# An antibody Fv against the DltC carrier protein, swap by swap

## The surface to be covered

The antibody covers a patch where three stretches of the target come together: its N-terminal end, a helix end and the loop after it near the middle of the chain, and its C-terminal tail. The target is D-alanine--poly(phosphoribitol) ligase subunit 2, a bacterial carrier protein that takes part in adding D-alanine to teichoic acids. Every structure and binding effect described here was computed by a model, and none was measured in an experiment.

Target sequence: MADLSAVITGFIRENFIAGRSDVSIDPDESLIESGIMDSTGVLELVEYLESTFDIKVEDEELVPENLETVNNIITFLRAKGVA

Starting design, heavy then light variable domain: VH: EVKLHQSGAELVNPGASVKISCKAPGYIFSSGYMEWVKQRPGHGLEWIGEIDPDNGETNYNEKFKDKATFTADTSSNTAYMQLSSLTSDDSAVYYCAKLGIAYWGQGTTVTVSS VL: DIELTQSPSSMYASLGERVTITCKASQDIDFFLNWFQQKPGKSPKTLIYHTSILADGVPSRFSGSGSGQDYSLIISSLEFEDMGIYYCLQRKSTPKTFGGGTKLELK

The predicted pose of the binder on its target:
């Protein structure tokens, strides 16, 4: 089963940790402070979310409380109406 | 529970026009494209096109570009599809949908009298 | 336009059976494929978006897979409530297009 948590974690692992199967992603841990994702990575994540769910992410929504952890991203997608 | 609410059924004369509405909660309405879909028995499902409610950008299926016109009103969180020059081929159930986030309206039946 | 060919067009299956429905695209659609179910007289209900993402509230017996031109919807153990018509939809290119449907009936 591919729920949102698995989908988001899978994207992060494939695009920011590739080749490091030993790295664990805590859904409440900052992706920025852990070094997993930088500002370019945030833009790649946003493009992925917009295309995958056919949604628009506004510039005002590019804030840590929406995008910094896996759980933040899931909450944000729910707030955009993703079922 | 239906998140996209469409206007009621229409019975119309050939040559007339109809305007179908689709209202959504604001967070759903503004989250991406509103799509329009036609369903007839024996013809399956056909994508009519879509509108971006934030900037009014539209993408029409070429088959419907002279038939359908989309508009959106962000103040009322309502999208509209107008169908013009109606013929019996336009008799169908029409849906609005947010295909990327998995919402469908309840459908609006349009019947063009022959 | 990208053509989607669903197989089979109709089928009978028994409760508890594994059911597989396929959708073949006329060109690469790069995972931009949704699955939805429609029961008689009802609006469609999305089951799977983007090949494999299960929509909220959809039972875990449903799954999707595929890549390129070849996609599948799987029901691991058929339930009575799963009867209806199943459609695939590609959203890679405009115009967005639908498969012809697969009618699933109880044997």
């Amino acid at each position: 089963m591919a729920d949102l948590s698995a989908v988001i974690t899978g994207f992060i692992r494939e695009n920011f940790i590739a080749g490091r199967s030993d790295v664990s992603i805590d859904p409440d841990e900052s992706l920025i402070e852990s070094g997993i994702m930088d500002s370019t990575g945030v833009l790649e994540l946003v493009e992925y979310l917009e295309s995958t769910f056919d949604i628009k992410v506004e510039d005002e929504e590019l804030v840590p409380e929406n995008l910094e952890t896996v759980n933040n991203i899931i909450t944000f997608l729910r707030a955009k109406g993703v079922a | 529970e239906v998140k996209l609410h469409q206007s009621g059924a229409e019975l119309v004369n050939p040559g007339a026009s109809v305007k179908i509405s689709c209202k959504a909660p604001g967070y759903i309405f503004s989250s991406g494209y509103m799509e329009w879909v036609k369903q007839r028995p024996g013809h399956g499902l056909e994508w009519i096109g879509e509108i971006d409610p934030d900037n009014g950008e539209t993408n029409y299926n070429e088959k419907f570009k002279d038939k359908a016109t989309f508009t959106a009103d962000t103040s009322s969180n309502t999208a509209y599809m107008q169908l013009s020059s109606l013929t019996s081929d336009d008799s169908a159930v029409y849906y609005c949908a947010k295909l990327g986030i998995a919402y469908w309206g309840q459908g609006t039946t349009v019947t063009v009298s022959s | 336009d990208i053509e989607l060919t669903q197989s089979p067009s109709s089928m009978y299956a028994s409760l508890g059976e594994r059911v597989t429905i396929t959708c073949k695209a006329s060109q690469d659609i790069d995972f931009f494929l949704n699955w939805f179910q429609q029961k008689p007289g009802k609006s469609p209900k999305t089951l799977i978006y983007h090949t494999s993402i299960l929509a909220d509230g959809v039972p875990s017996r449903f799954s999707g897979s595929g890549s390129g031109q070849d996609y599948s919807l799987i029901i691991s153990s058929l339930e009575f409530e799963d009867m209806g018509i199943y459609y695939c939809l590609q959203r890679k290119s405009t115009p967005k297009t639908f498969g012809g449907g697969t009618k699933l009936e109880l044997k």

HC and LC mark the binder's heavy and light chains, numbered sequentially along each chain shown; residues called "target" belong to the carrier protein. The patch mixes greasy side chains (target Leu4, Val7, Phe53), charged ones (target Asp54, Lys56, Glu58, Lys80) and exposed backbone around target Gly81 to Ala83. In the starting model, the heavy chain lay over the charged loop and part of the tail. The light chain covered the N-terminal end, target Ser51 to Phe53 and target Ala83. This design was the first baseline.

## Heavy-chain loops around target Lys56 and Gly81

The first mutant carried HC D54E/N55D, two neighbouring swaps in CDR-H2. It scored level with the baseline, which stayed in place. HC Asp54 had sat close to target Glu58, an unfavourable pairing of like charges, and HC Glu54 kept that pairing. HC Asn55 had only grazed target Lys56, and HC Asp55 made no lasting contact. Glu is longer than Asp but carries the same charge, which may be why so little changed.

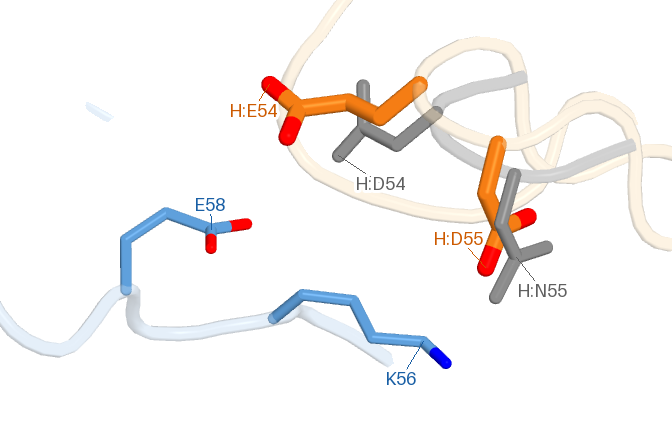
HC D54E/N55D beside target Lys56 and Glu58, with the old side chains in gray, the new ones in orange and the target's residues in blue. In every panel, a dashed line is a polar contact in that particular model; the text follows the consensus of the predictions, so the two can differ.

The next mutant paired HC I101V in CDR-H3 with LC H50Y in CDR-L2. It was predicted to impair binding. HC Ile101 had packed against target Gly81 and Val82, and LC His50 against target Thr52. The model did not settle on a reliable placement for the mutant, so its new contacts could not be read. Val is slightly smaller than Ile and may have filled the space by the tail less well, but the two swaps were not separated. The baseline was kept.

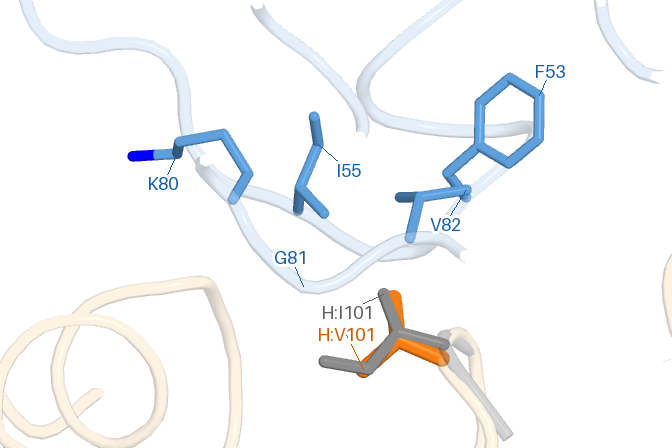
HC I101V near target Phe53, Ile55, Lys80, Gly81 and Val82.

HC S31F in CDR-H1 was then combined with LC L54V in CDR-L2. The pair scored below the baseline in the predictions and was not carried forward. HC Ser31 had bonded to target Lys56 backbone to backbone, while its side chain hydrogen-bonded to the backbone of target Lys80 and rested on that residue. LC Leu54 had packed on target Met1 and shared a backbone hydrogen bond with target Ala2. No trustworthy pose emerged for the mutant. Phe is far bulkier than Ser and may not have fitted between the two lysines.

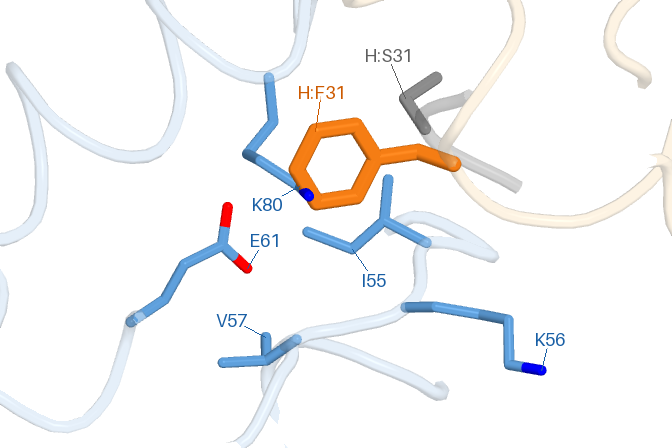
HC S31F laid onto the earlier design's pose, with target Ile55, Lys56, Val57, Glu61 and Lys80.

Two CDR-H1 tyrosines changed together in HC Y27L/Y33R. This mutant was predicted to destabilize the complex, and the baseline stood. HC Tyr27 had packed on target Gly81, and HC Tyr33 had come only lightly near target Asp54. The mutant's own interface was too uncertain to describe. Both swaps removed an aromatic ring, a plausible cost, though the model does not say which one mattered more.

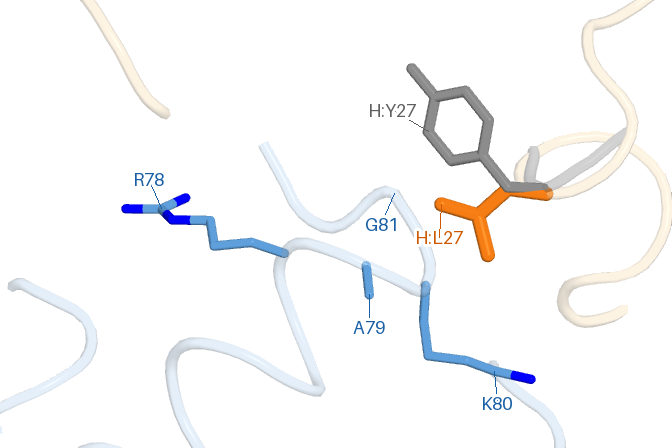
HC Y27L laid onto the earlier design's pose, with target Arg78, Ala79, Lys80 and Gly81.

HC N55Q in CDR-H2 was joined with HC G100V in CDR-H3. Binding was predicted to be impaired, so neither swap was kept. In the baseline, HC Asn55 skimmed target Lys56 and HC Gly100 lay close to target Phe53 and Asp54, both with slight contact. The mutant again had no dependable pose. Val puts a branched side chain where Gly had none, which may have crowded target Phe53 and Asp54.

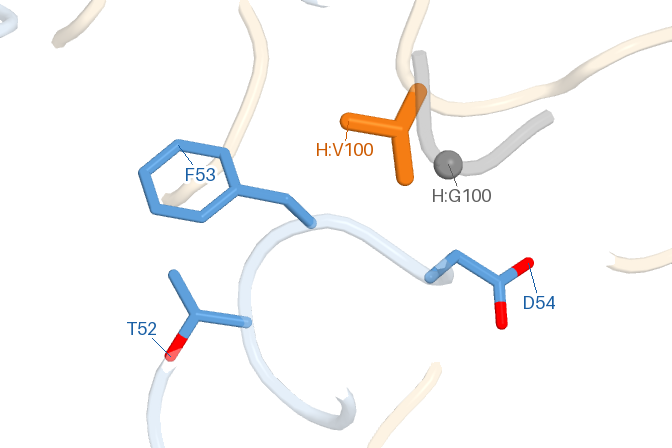
HC G100V near target Thr52, Phe53 and Asp54.

## The acidic end of CDR-H2 and the centre of the heavy chain

HC D54E came up again, this time with HC A102V in CDR-H3. The mutant was predicted to improve binding by a large margin, and both swaps were carried into the new baseline. HC Glu54 now formed a salt bridge with target Lys56 while still sitting near the like-charged target Glu58. HC Ala102 had lightly touched target Ala83; HC Val102 made no steady contact. Nearby, HC Tyr27 shifted its packing from target Gly81 to target Lys80, HC Ser31 used its side chain to hydrogen-bond to the backbone of target Lys56, and the backbone of HC Tyr33 hydrogen-bonded to target Asp54. The opposite charges of Glu and Lys offer a likely partial reason. Yet D54E had changed little beside N55D, so the gain cannot be assigned to it alone.

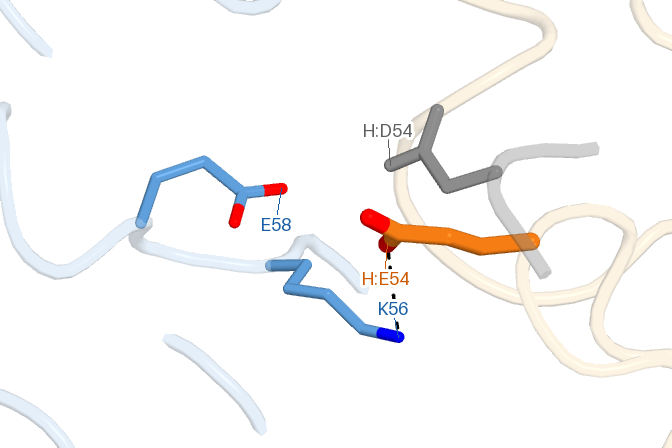
HC D54E facing target Lys56 and Glu58.

HC Y33K in CDR-H1 and HC L99T in CDR-H3 were tried next. Together they scored far below the baseline in the predictions and were dropped. HC Lys33 kept the backbone hydrogen bond to target Asp54 and added a salt bridge to it, but the tyrosine's packing there was gone. HC Leu99 had packed on target Gly81, while HC Thr99 made no steady contact. The backbone hydrogen bond from HC Gly100 to target Asp54 was also lost. One new salt bridge probably did not repay those losses.

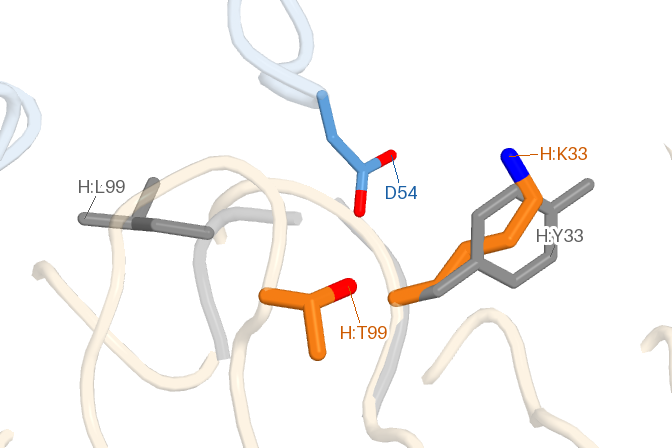
HC Y33K/L99T near target Asp54, with the old binder laid onto the new pose.

The following mutant was HC S31T/Y103D, spanning CDR-H1 and CDR-H3. It was predicted to destabilize the complex severely. In the baseline, the side chain of HC Ser31 hydrogen-bonded to the backbone of target Lys56, and that of HC Tyr103 to the backbone of target Gly81. Neither bond could be confirmed in the mutant, whose pose was unreliable. Asp is smaller than Tyr and has no aromatic ring, so it may have been a poor stand-in at position 103. The baseline was unchanged.

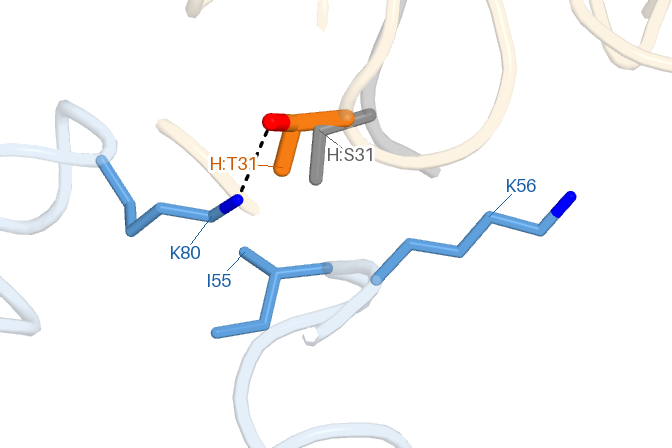
HC S31T near target Ile55, Lys56 and Lys80.

Two adjacent CDR-H3 residues were swapped in HC L99V/G100D. The model predicted much weaker binding, and the baseline remained. HC Leu99 had packed on target Gly81, and the backbone of HC Gly100 had hydrogen-bonded to target Asp54. The mutant's placement was left unresolved. HC Asp100 would bring a negative charge towards the equally negative target Asp54, a likely source of repulsion.

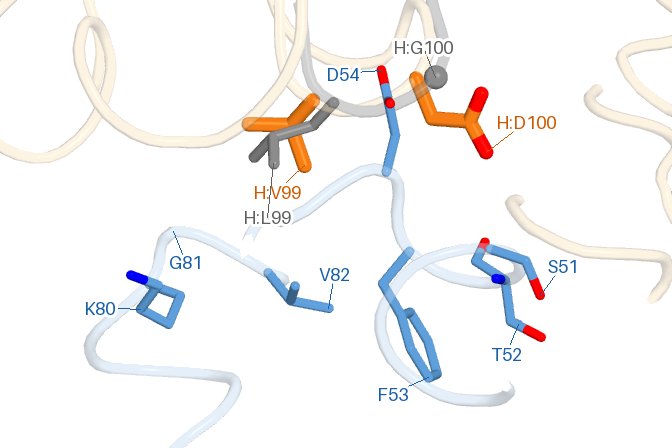
HC L99V/G100D near target Ser51 to Asp54 and Lys80 to Val82.

## Light-chain loops over the target's N-terminal end

In CDR-L2, the mutant LC S52I/L54Y changed two residues close to the target's first helix. Its predicted binding was on a par with the baseline's, which was retained. LC Ser52 had made no steady contact, whereas LC Ile52 packed on target Val7. LC Leu54 had packed on target Met1, whereas LC Tyr54 only brushed target Asp3 and Ala83. The greasy contact gained at one position may have offset the one lost at the other.

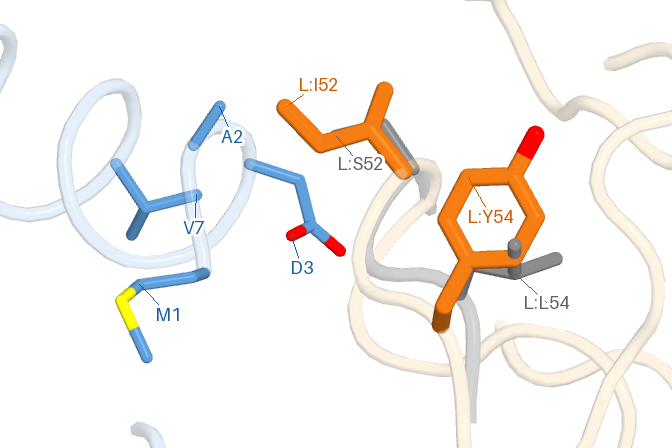
LC S52I/L54Y near target Met1, Ala2, Asp3 and Val7.

HC S31H was next paired with LC F32K in CDR-L1. This mutant was predicted to impair binding strongly, and the baseline held. The side chain of HC Ser31 had hydrogen-bonded to the backbone of target Lys56, while the ring of LC Phe32 had packed on target Ser51 and Thr52. No firm contacts could be read from the mutant's model. Lys is flexible and charged, so it probably could not replace a flat aromatic ring on that surface.

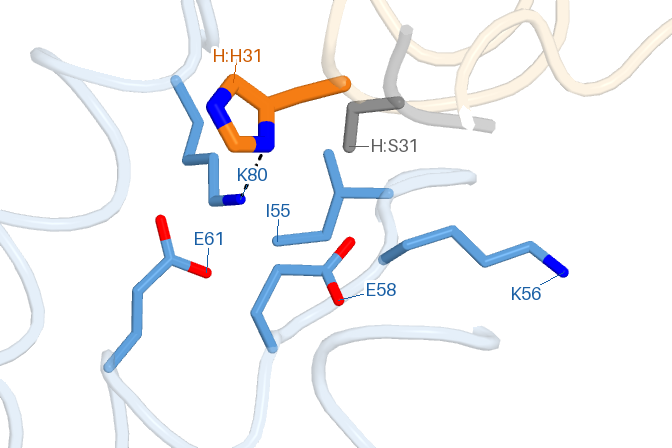
HC S31H near target Ile55, Lys56, Glu58, Glu61 and Lys80.

HC L99N in CDR-H3 was combined with LC I53L in CDR-L2. The mutant scored above the baseline in the predictions, a plain gain, and both swaps were carried forward. HC Leu99 had packed on target Gly81; the side chain of HC Asn99 instead hydrogen-bonded to that residue's backbone. LC Leu53 kept the packing of LC Ile53 on target Leu4, Val7 and Phe53 and also reached target Asp3. A polar side chain suits exposed backbone, and Leu suits a greasy pocket, but the share of each swap is unknown.

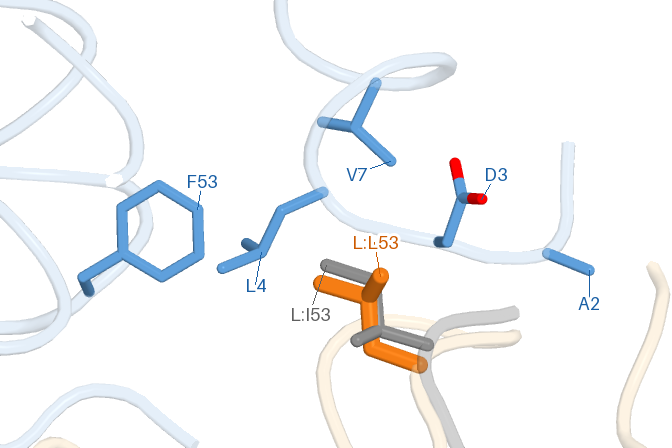
LC I53L near target Ala2, Asp3, Leu4, Val7 and Phe53.

LC D56Y in CDR-L2 and LC R91D in CDR-L3 followed. Predicted binding fell far below the baseline, and neither was kept. LC Asp56 had packed on target Ala83, and the side chain of LC Arg91 had hydrogen-bonded to the backbone of target Ser51 and Thr52. The mutant gave no reliable picture of what replaced these contacts. Asp is shorter than Arg and opposite in charge, so it is unlikely to have taken over the same role.

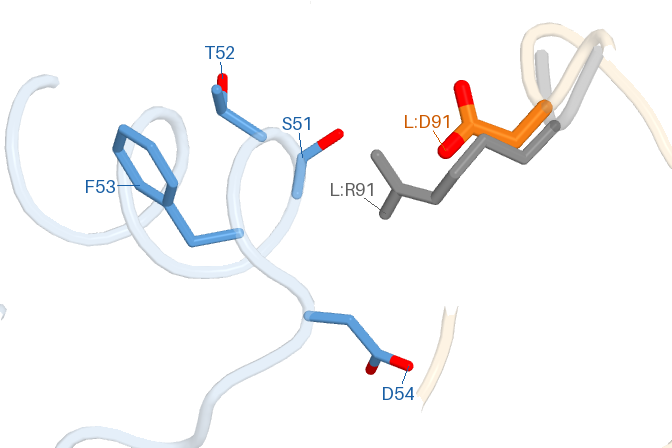
LC R91D laid onto the earlier design's pose, with target Ser51, Thr52, Phe53 and Asp54.

## CDR-H1 and its neighbours

HC I28F in CDR-H1 was tested with HC E54R in CDR-H2. The pair was predicted to destabilize the complex by a wide margin and was discarded. HC Phe28 packed on target Gly81, which HC Ile28 had only grazed. HC Arg54 gave up the salt bridge with target Lys56 for one with target Glu58. Around them, HC Tyr27 lost its packing on target Lys80, HC Tyr33 lost its backbone hydrogen bond to target Asp54, and HC Ser31 exchanged its side-chain bond to target Lys56 for a backbone one. Arg probably repelled the like-charged target Lys56, which may have outweighed the new contacts.

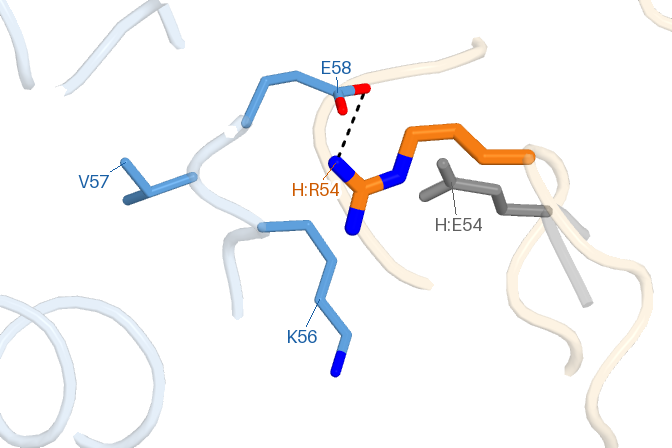
HC E54R near target Lys56, Val57 and Glu58.

Neighbouring CDR-H1 residues changed in HC S31G/G32R. The predictions showed no real difference from the baseline, which was kept. HC Gly31 had no side chain with which to hydrogen-bond to the backbone of target Lys56, and it made only slight contact there. HC Arg32 packed on target Asp54, Ile55 and Lys56, and formed a backbone-to-backbone hydrogen bond with target Asp54. The new contacts at position 32 may have made up for the loss at 31.

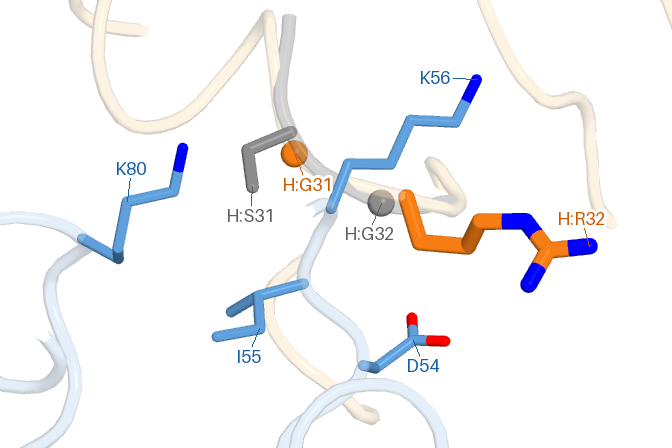
HC S31G/G32R near target Asp54, Ile55, Lys56 and Lys80.

HC Y33G was then combined with LC Y49E, a framework swap beside CDR-L2. This mutant was predicted to bind far less well, and the baseline stayed. HC Gly33 lost both the packing and the backbone hydrogen bond at target Asp54. LC Tyr49 had packed on target Phe53, Val82 and Ala83 and hydrogen-bonded through its side chain to the backbone of target Ala83; LC Glu49 only skirted target Phe53 and Ala83. HC Tyr27 and LC Asp56 also lost packing, though LC Lys96 gained a salt bridge with target Asp54. The removal of two aromatic rings is the likeliest reason.

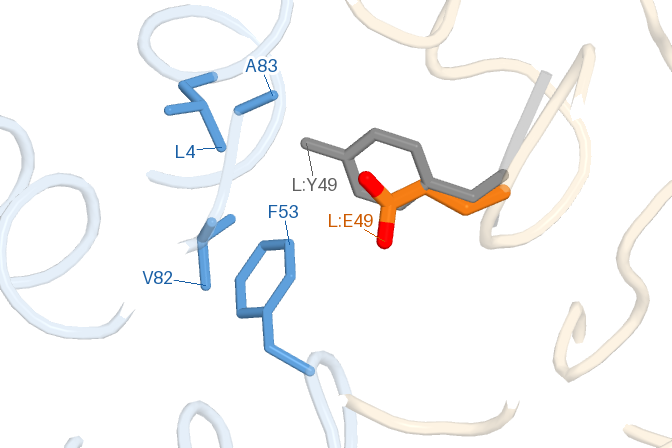
LC Y49E near target Leu4, Phe53, Val82 and Ala83.

HC Y33F in CDR-H1 was joined with HC Y103L in CDR-H3. Together they scored far below the baseline in the predictions and were set aside. HC Phe33 preserved both the packing and the backbone hydrogen bond at target Asp54, so the contacts there do not explain the drop. HC Leu103 lost the side-chain hydrogen bond to the backbone of target Gly81, and LC Phe32 no longer packed on target Thr52. Leu cannot form the bond that Tyr103 made, which may account for part of the result.

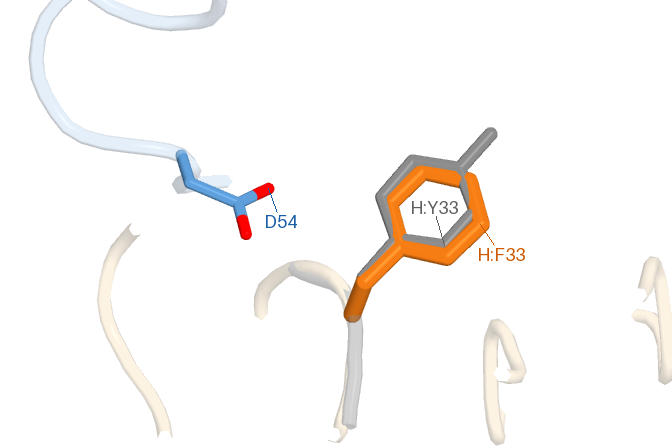
HC Y33F near target Asp54.

## The assembled interface

The best design overall was therefore the baseline carrying HC D54E/L99N/A102V and LC I53L. It was predicted to bind far better than the starting design, with a confidently modelled interface.

Final design: VH: EVKLHQSGAELVNPGASVKISCKAPGYIFSSGYMEWVKQRPGHGLEWIGEIDPENGETNYNEKFKDKATFTADTSSNTAYMQLSSLTSDDSAVYYCAKNGIVYWGQGTTVTVSS VL: DIELTQSPSSMYASLGERVTITCKASQDIDFFLNWFQQKPGKSPKTLIYHTSLLADGVPSRFSGSGSGQDYSLIISSLEFEDMGIYYCLQRKSTPKTFGGGTKLELK

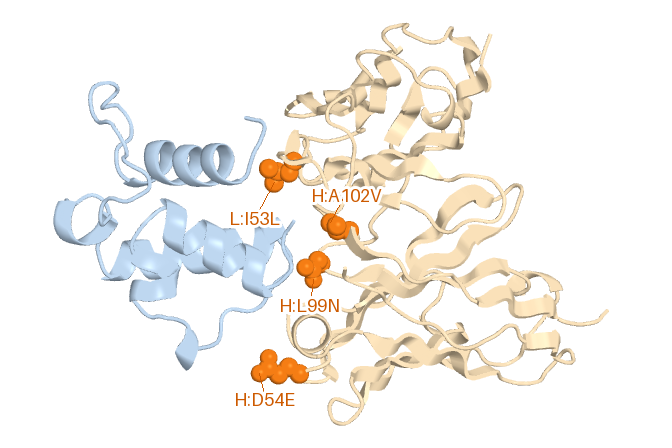
The whole final complex, with the target in pale blue, the binder in pale orange and the side chains that differ from the start as orange spheres.

## What this target wants from a binder

The predictions favor a heavy chain that meets the charged loop with acid and the tail with polar groups. HC Asp52 and Glu54 both form salt bridges with target Lys56. Arg at 54 came with a large predicted loss, although I28F was present too. HC Tyr33 appears worth keeping: Arg, Lys, Gly and Phe all accompanied losses there, each alongside another swap. HC Ser31 seems to need a small residue, since Phe, Thr and His came with losses, while Gly was tolerated beside G32R.

In CDR-H3, HC Asn99 and Tyr103 reach the backbone of target Gly81 through their side chains. Thr or Val at 99 and Asp or Leu at 103 all appeared in weaker mutants. HC Gly100 is best left without a side chain, as both Val and Asp there accompanied losses.

On the light chain, the predictions favor aromatic rings at LC Phe32 and Tyr49, a greasy Leu at LC 53 against target Leu4, Val7 and Phe53, and Arg at LC 91 for the backbone of target Ser51 and Thr52. LC 54 looks more forgiving, since Tyr was tolerated there beside S52I. The swaps to avoid are those that place acid near target Asp54, add bulk at HC 31 or 100, or strip out the aromatic rings. Because every mutant carried two swaps, these remain leanings rather than rules for any single position.